Scientist: The target is the RNA-binding protein KhpA, or possibly one domain of it: MSRYFDTVNFLVENLVEDKSSFHLESNEKGKSIFIKIIVDETNMGKLIGKNGRIITSIRTLISSIAKKENKIVKIEIKKAG

The starting binder is a nanobody: QVQLQESGGGLVQAGGSLRLSCAASGNLFDFFTHGWYRQAPGKEREFVAGIDWDDDTNYADSVKGRFTISRDNAKNTVYLQMNSLKPEDTAVYYCAVSLAYSLEDEDDVDYWGQGTQVTVSS

The predicted pose of the binder on its target:
Amino acid sequence: MSRYFDTVNFLVENLVEDKSSFHLESNEKGKSIFIKIIVDETNMGKLIGKNGRIITSIRTLISSIAKKENKIVKIEIKKAG
Amino acid sequence: QVQLQESGGGLVQAGGSLRLSCAASGNLFDFFTHGWYRQAPGKEREFVAGIDWDDDTNYADSVKGRFTISRDNAKNTVYLQMNSLKPEDTAVYYCAVSLAYSLEDEDDVDYWGQGTQVTVSS
Repeated sequence: MSRYFDTVNFLVENLVEDKSSFHLESNEKGKSIFIKIIVDETNMGKLIGKNGRIITSIRTLISSIAKKENKIVKIEIKKAG
Repeated sequence: QVQLQESGGGLVQAGGSLRLSCAASGNLFDFFTHGWYRQAPGKEREFVAGIDWDDDTNYADSVKGRFTISRDNAKNTVYLQMNSLKPEDTAVYYCAVSLAYSLEDEDDVDYWGQGTQVTVSS
């Protein structure tokens, strides 16, 4: 698993109510890495944050790390079920 | 809750241009992927263009080179500039948004606008 996956997983598990309320899926194609956060509807607000501040912060941080390694990371959220 | 309001549709001669706008209400604009779908009479709704939160764009093959998607985050508005219009571009155009990085899968669309009619006469 990539460090981007591990970092996102750590952040999300500490933002939602418990570990069973989400999981991550990851896919890599060339220099692009796609991370999907699949989460219960009740916890979506915690990941998004007020005015999207949480998800935007996660994306910005991961993008900064990815640039150092010449990678592009796209992080998306999907409702479970 | 996100509300989407399309504008700019109308009747235009083939070869002409139109600019569609989609104004989004709420404070959720910057982290969604935004885009446009269209549905012609008797056909299934199809993807037209999308722009994600990194300003990466993609287009259906049938509109590449003629249509340009852009956004203005200060106005919470997405634009579709449609040039060199053809009769086959006649459709209802729907504004769409998603938390996914792409709108090409209709099942990933989280919110839809009500649609605006574009009619291209020959």

Where does it sit?

Colleague: Across a helical surface that includes target Ile48, Ile55 and Arg59, and a strand running from target Lys74 to Lys78. Numbering is sequential along each chain, not by an antibody scheme. Every structure and every verdict on binding here is computed rather than measured.

Scientist: The first design changes binder Leu28 to Ile, Asp54 to Phe and Ala100 to Asp. Leu28 has no steady contact, Asp54 forms a salt bridge with target Lys74, and Ala100 grazes target Glu76 and Ile77. Does this improve predicted binding?

Colleague: No, it makes it far worse, with no reliable pose. Losing the salt bridge or placing an acid near target Glu76 could hurt, but the effects can't be separated.

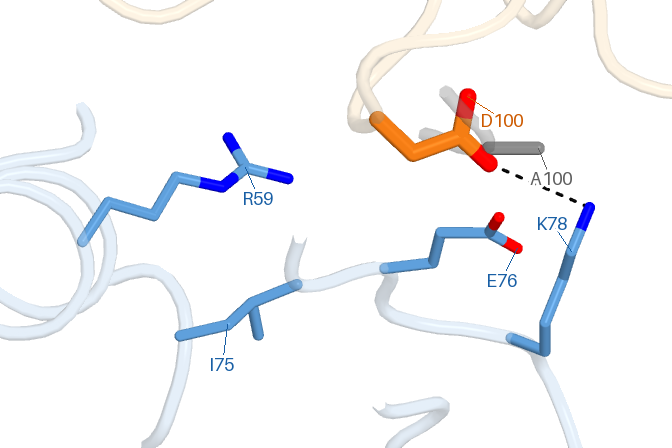
Binder Ala100 to Asp near target Arg59, Ile75, Glu76 and Lys78, with the old side chain gray, the new one orange and target residues blue. Throughout, dashed lines are the polar contacts of just the one model drawn; some don't hold up in repeat predictions, and the text doesn't count them.

Scientist: Binder Tyr101, in CDR3, rests against target Phe34 and Glu76, with a backbone hydrogen bond to the latter. Is Tyr101 to Gly predicted to strengthen or weaken binding?

Colleague: To weaken it greatly, leaving the placement uncertain. Glycine removes the ring's packing and probably loosens the loop.

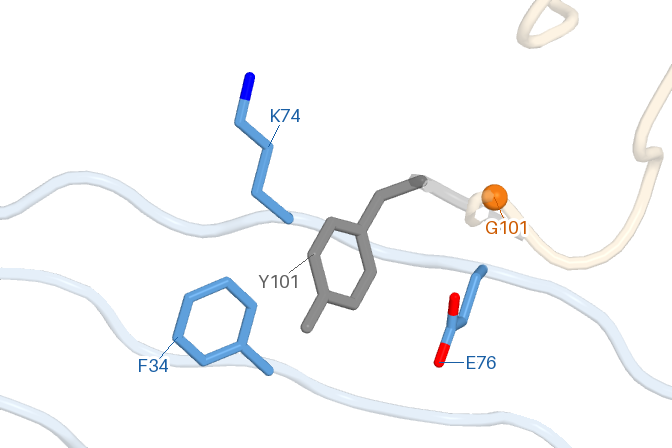
Binder Tyr101 to Gly, overlaid on the earlier pose, beside target Phe34, Lys74 and Glu76.

Scientist: In CDR1, binder Asn27 touches and hydrogen-bonds to target Asn51. How does Asn27 to Tyr alter recognition?

Colleague: Predicted recognition worsens, and no dependable pose emerges. Tyrosine may be too long to replace that pairing of small amides.

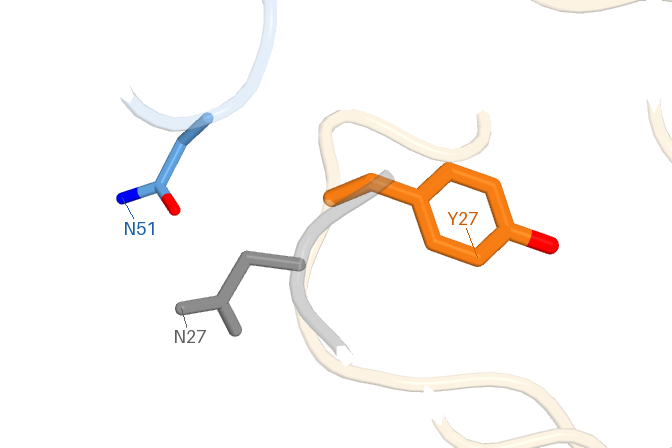
Binder Asn27 to Tyr beside target Asn51.

Scientist: Binder Asp108, in CDR3, forms a salt bridge with target Lys78. Up, down or flat: binding after Asp108 to Asn?

Colleague: Flat, by prediction. The neutral amide only brushes that lysine, so the bridge seems dispensable. The starting design remains the current lead.

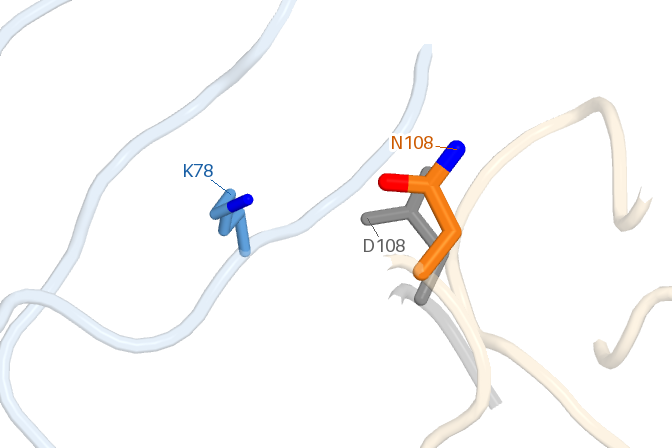
Binder Asp108 to Asn beside target Lys78.

Scientist: Binder Tyr101 to Phe removes the hydroxyl from the ring lying against target Phe34 and Glu76. Does that improve binding?

Colleague: No, predicted binding is far worse, with no trustworthy pose. The hydroxyl may matter, but the starting contacts don't explain why.

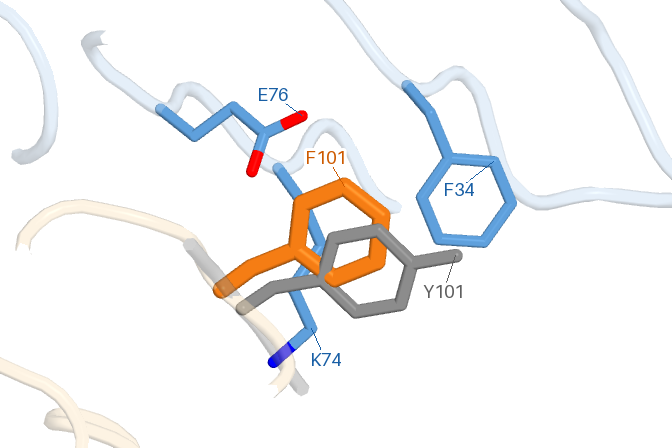
Binder Tyr101 to Phe beside target Phe34, Lys74 and Glu76.

Scientist: Is binder Asn27 to Trp, replacing the partner of target Asn51, predicted to strengthen or weaken binding?

Colleague: To weaken it severely, and the binder can't be placed confidently. As with tyrosine, a bulky ring probably suits this polar contact poorly.

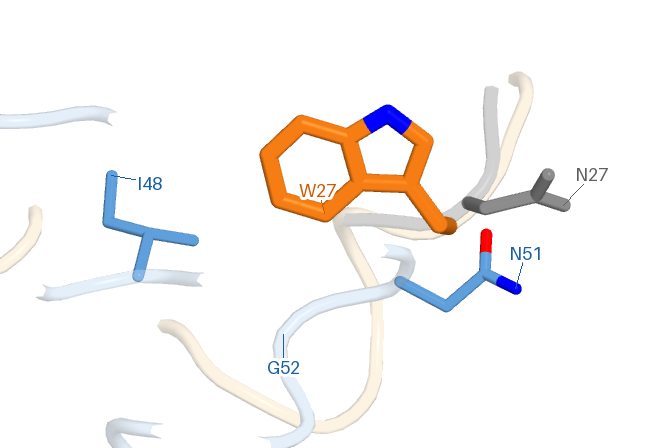
Binder Asn27 to Trp near target Ile48, Asn51 and Gly52.

Scientist: In CDR2, binder Asp52 forms a salt bridge with target Lys74. How does Asp52 to Ser alter recognition?

Colleague: Predicted recognition improves, making this the current lead. Ser52 has no steady contact, and binder Asp56 also loses its bridge to Lys74. However, binder Tyr101 now hydrogen-bonds to that lysine, and binder Leu99 gains packing against target Met44 and Ile48. Thinning the acidic cluster may let CDR3 settle closer.

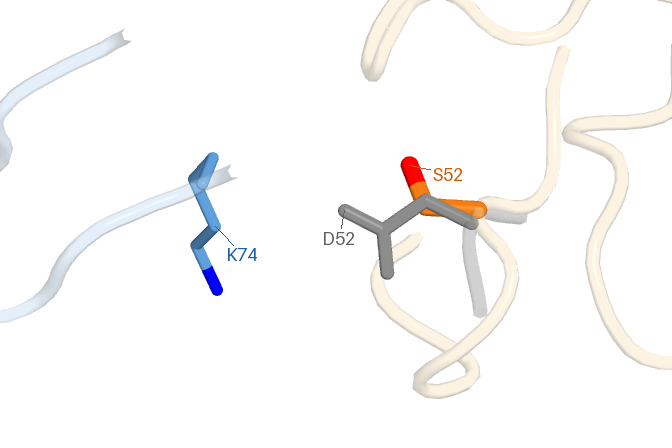
Binder Asp52 to Ser beside target Lys74.

Scientist: Binder Tyr101 now lies against target Phe34, Lys74 and Glu76. Is binding up, down or flat after Tyr101 to Trp?

Colleague: Sharply down in the prediction, with no settled pose. The larger ring probably can't reproduce tyrosine's fit or hydrogen bonding.

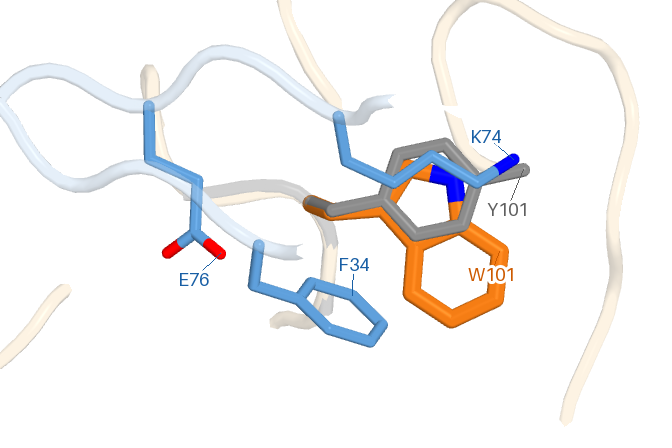
Binder Tyr101 to Trp beside target Phe34, Lys74 and Glu76.

Scientist: Next come binder Asp54 to Leu, Leu99 to Val and Ala100 to Glu together. On the target, Asp54 pairs with Lys74, Leu99 meets Met44, Ile48 and Ile77, and Ala100 skims Glu76 and Ile77. Does this improve binding?

Colleague: No, predicted binding is much worse and the pose is unreliable. A lost salt bridge, shorter hydrophobic reach or charge repulsion could each contribute.

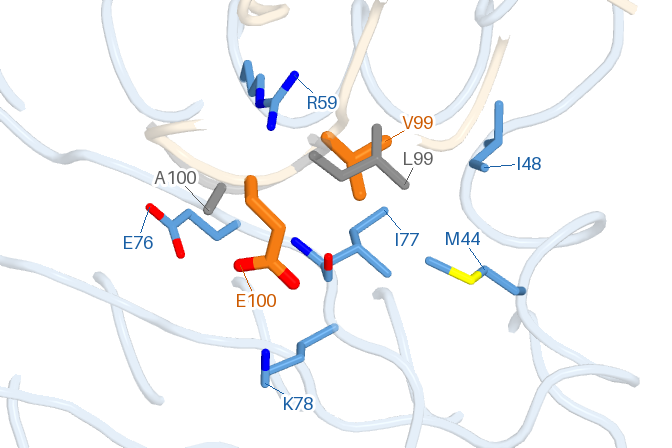
Binder Leu99 to Val and Ala100 to Glu near target Met44, Ile48, Glu76 and Ile77.

Scientist: Another design combines binder Asp56 to Ser, Ala100 to Asp and Glu106 to Ala. Ala100 lightly touches target Glu76 and Ile77, while the others lack steady contacts. Is binding predicted to strengthen or weaken?

Colleague: To weaken greatly, with no clear placement. Every design with an acid at binder position 100 has fared badly, which suggests repulsion from target Glu76, though none isolates that substitution.

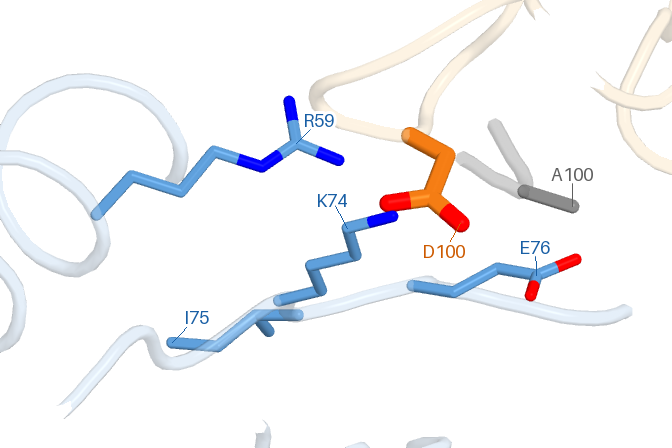
Binder Ala100 to Asp near target Arg59, Lys74, Ile75 and Glu76.

Scientist: Binder Asp107, in CDR3, has a backbone hydrogen bond with target Lys78. How does Asp107 to Glu alter recognition?

Colleague: Predicted recognition is about unchanged, so the current lead stays. Glutamate only grazes the lysine, suggesting that bond contributes little.

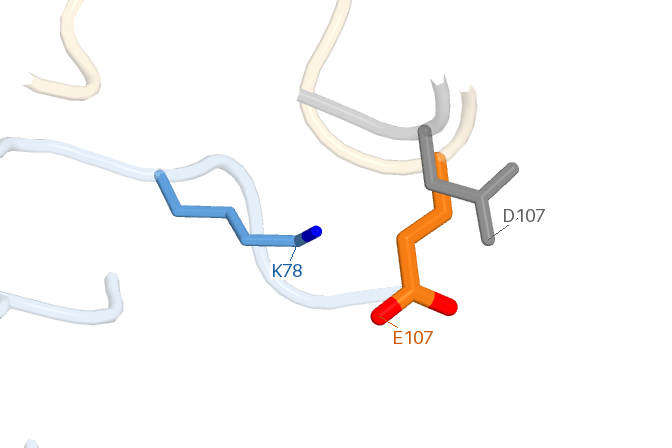
Binder Asp107 to Glu beside target Lys78.

Scientist: Now take binder Phe31 to Trp, Leu99 to Tyr and Tyr101 to Asn. Phe31, in CDR1, covers target Ile48, Asn51, Gly52 and Ile55, with a backbone hydrogen bond to Arg59. Leu99 meets target Met44, Ile48 and Ile77, and Tyr101 meets target Phe34, Lys74 and Glu76. Up, down or flat?

Colleague: Predicted binding is far down, without a credible pose. Losing Tyr101 might suffice, though the larger rings could also crowd the interface.

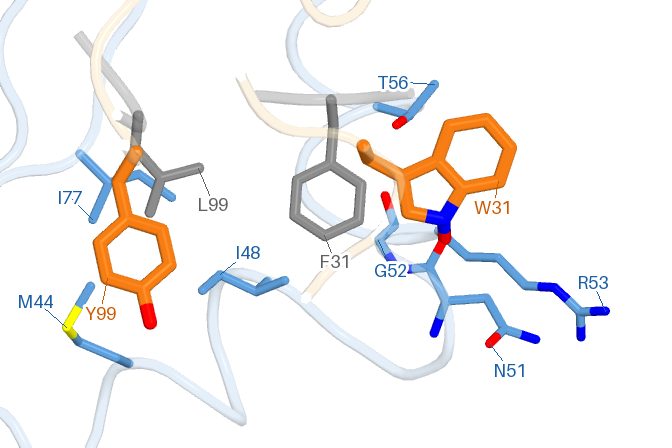
Binder Phe31 to Trp and Leu99 to Tyr near target Met44, Ile48, Asn51, Gly52 and Ile77.

Scientist: Does binder Tyr101 to Val, at the contact with target Phe34, Lys74 and Glu76, improve binding?

Colleague: No, it makes predicted binding far worse and leaves the pose in doubt. Valine is hydrophobic, but probably too short to span those residues.

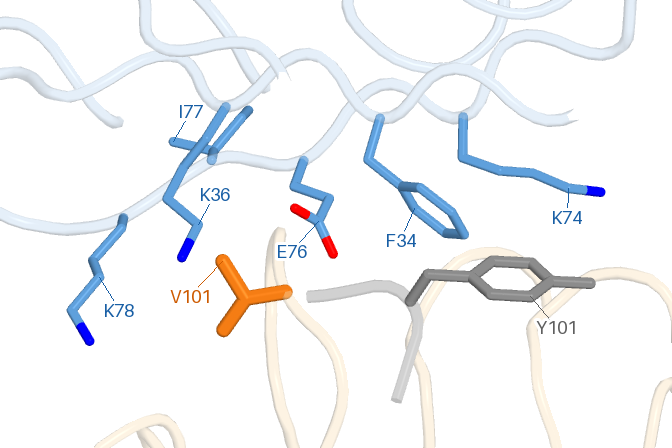
Binder Tyr101 to Val, overlaid on the earlier pose, near target Phe34, Lys74 and Glu76.

Scientist: And is binder Tyr101 to Ala, at that same contact, predicted to strengthen or weaken binding?

Colleague: To weaken it greatly, again with no secure placement. With small, branched and other aromatic replacements all failing, the site appears to need both ring and hydroxyl.

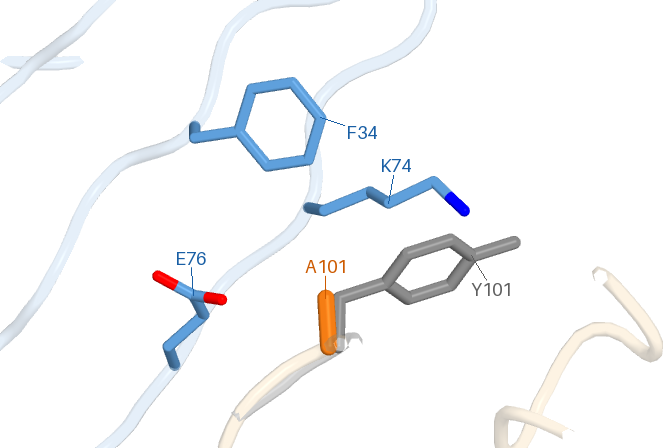
Binder Tyr101 to Ala beside target Phe34, Lys74 and Glu76.

Scientist: Binder Phe32, in CDR1, makes no lasting target contact. How does Phe32 to Tyr alter recognition?

Colleague: Predicted recognition improves, and Tyr32 joins Ser52 in the current lead. It just brushes target Ile48, while binder Leu99 loses its packing against target Met44. These contacts don't explain the gain.

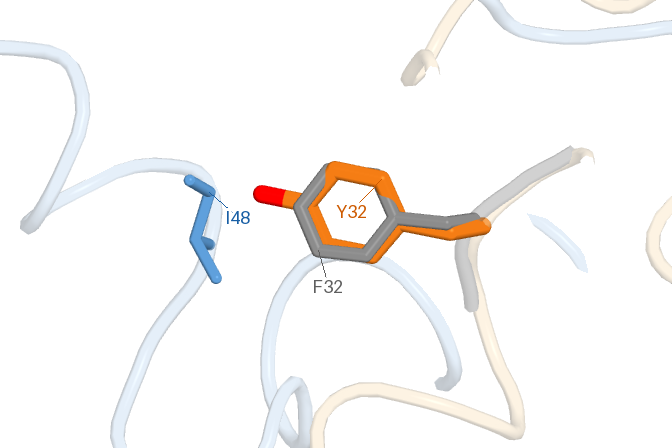
Binder Phe32 to Tyr beside target Ile48.

Scientist: Consider binder Phe31 to Ile, Ser52 back to Asp, and Asp107 to Ser. Phe31 covers target Ile48, Asn51, Gly52 and Ile55, Ser52 has no steady partner, and Asp107 now only skims target Lys78. Is binding up, down or flat?

Colleague: Up, by prediction, and this becomes the current lead. Ile31 keeps the packing against target Ile48 and Ile55 and the backbone bond to Arg59, while Ser107 has no steady contact. Binder Asp52 and Asp56 regain their bridges to target Lys74, and binder Trp53 packs against target Glu76. Binder Leu99 lets go of target Ile48, and binder Tyr101 loses its hydrogen bond to Lys74. A compact hydrophobe may suit the helix, or restored charge pairing may help, but no single substitution can take the credit.

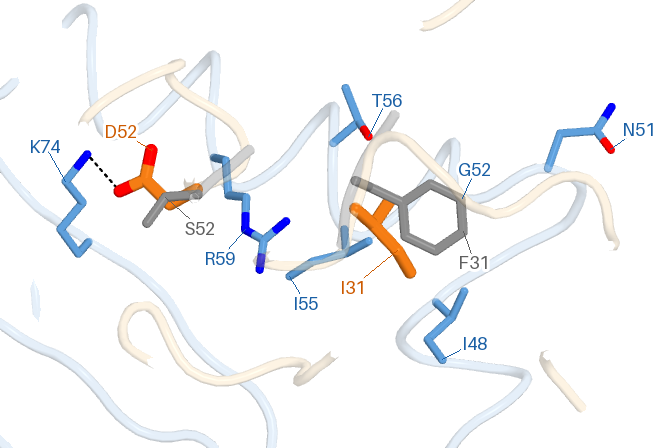
Binder Phe31 to Ile and Ser52 to Asp near target Ile48, Ile55, Arg59 and Lys74.

Scientist: Binder Leu99 rests against target Ile77, and their backbones share a hydrogen bond. Does Leu99 to Val alone improve binding?

Colleague: No, predicted binding is far worse. Valine only grazes target Glu76 and Ile77. Packing is also lost between binder Asn27 and target Asn51, and between binder Tyr101 and target Glu76. A shorter side chain that branches next to the backbone may disturb the strand pairing and shift the whole binder.

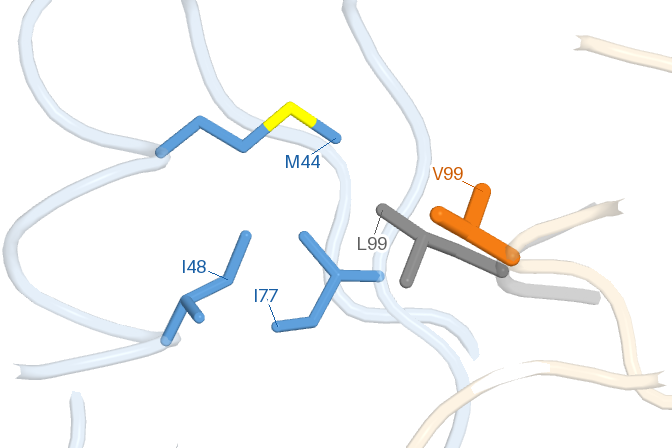
Binder Leu99 to Val near target Met44, Ile48 and Ile77.

Scientist: Which design is best overall?

Colleague: The one carrying Phe31 to Ile, Phe32 to Tyr and Asp107 to Ser, with Asp52 restored. Its modelled interface is confident, and its predicted binding is far better than the starting design's: QVQLQESGGGLVQAGGSLRLSCAASGNLFDIYTHGWYRQAPGKEREFVAGIDWDDDTNYADSVKGRFTISRDNAKNTVYLQMNSLKPEDTAVYYCAVSLAYSLEDESDVDYWGQGTQVTVSS

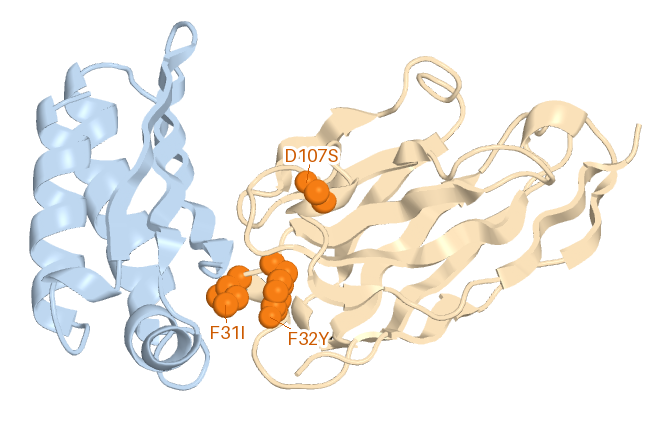
The final complex, with the target pale blue, the binder pale orange and side chains that differ from the start as orange spheres.

Scientist: So what does this target want from a binder?

Colleague: Along the target's strand, the predictions favor leucine at binder position 99 against Ile77, and specifically tyrosine at 101 against Phe34 and Glu76. On the helical side, they favor a small polar residue, binder Asn27, at target Asn51. The best design also sets hydrophobic binder Leu28 and Ile31 against target Ile48, with Ile31 reaching Ile55, and has tyrosine at 32. In CDR2, binder Trp53 lies against target Arg59, Ile75 and Glu76, while acids at 52, 54 and 56 surround target Lys74, although the value of Asp52 seems to depend on context. Contacts with target Lys78 appear optional.

The predictions disfavor replacing binder Tyr101, shortening Leu99 to valine or putting large rings at 27. Acids at 100 and hydrophobic residues at 54 also look risky, though that evidence comes only from combined substitutions.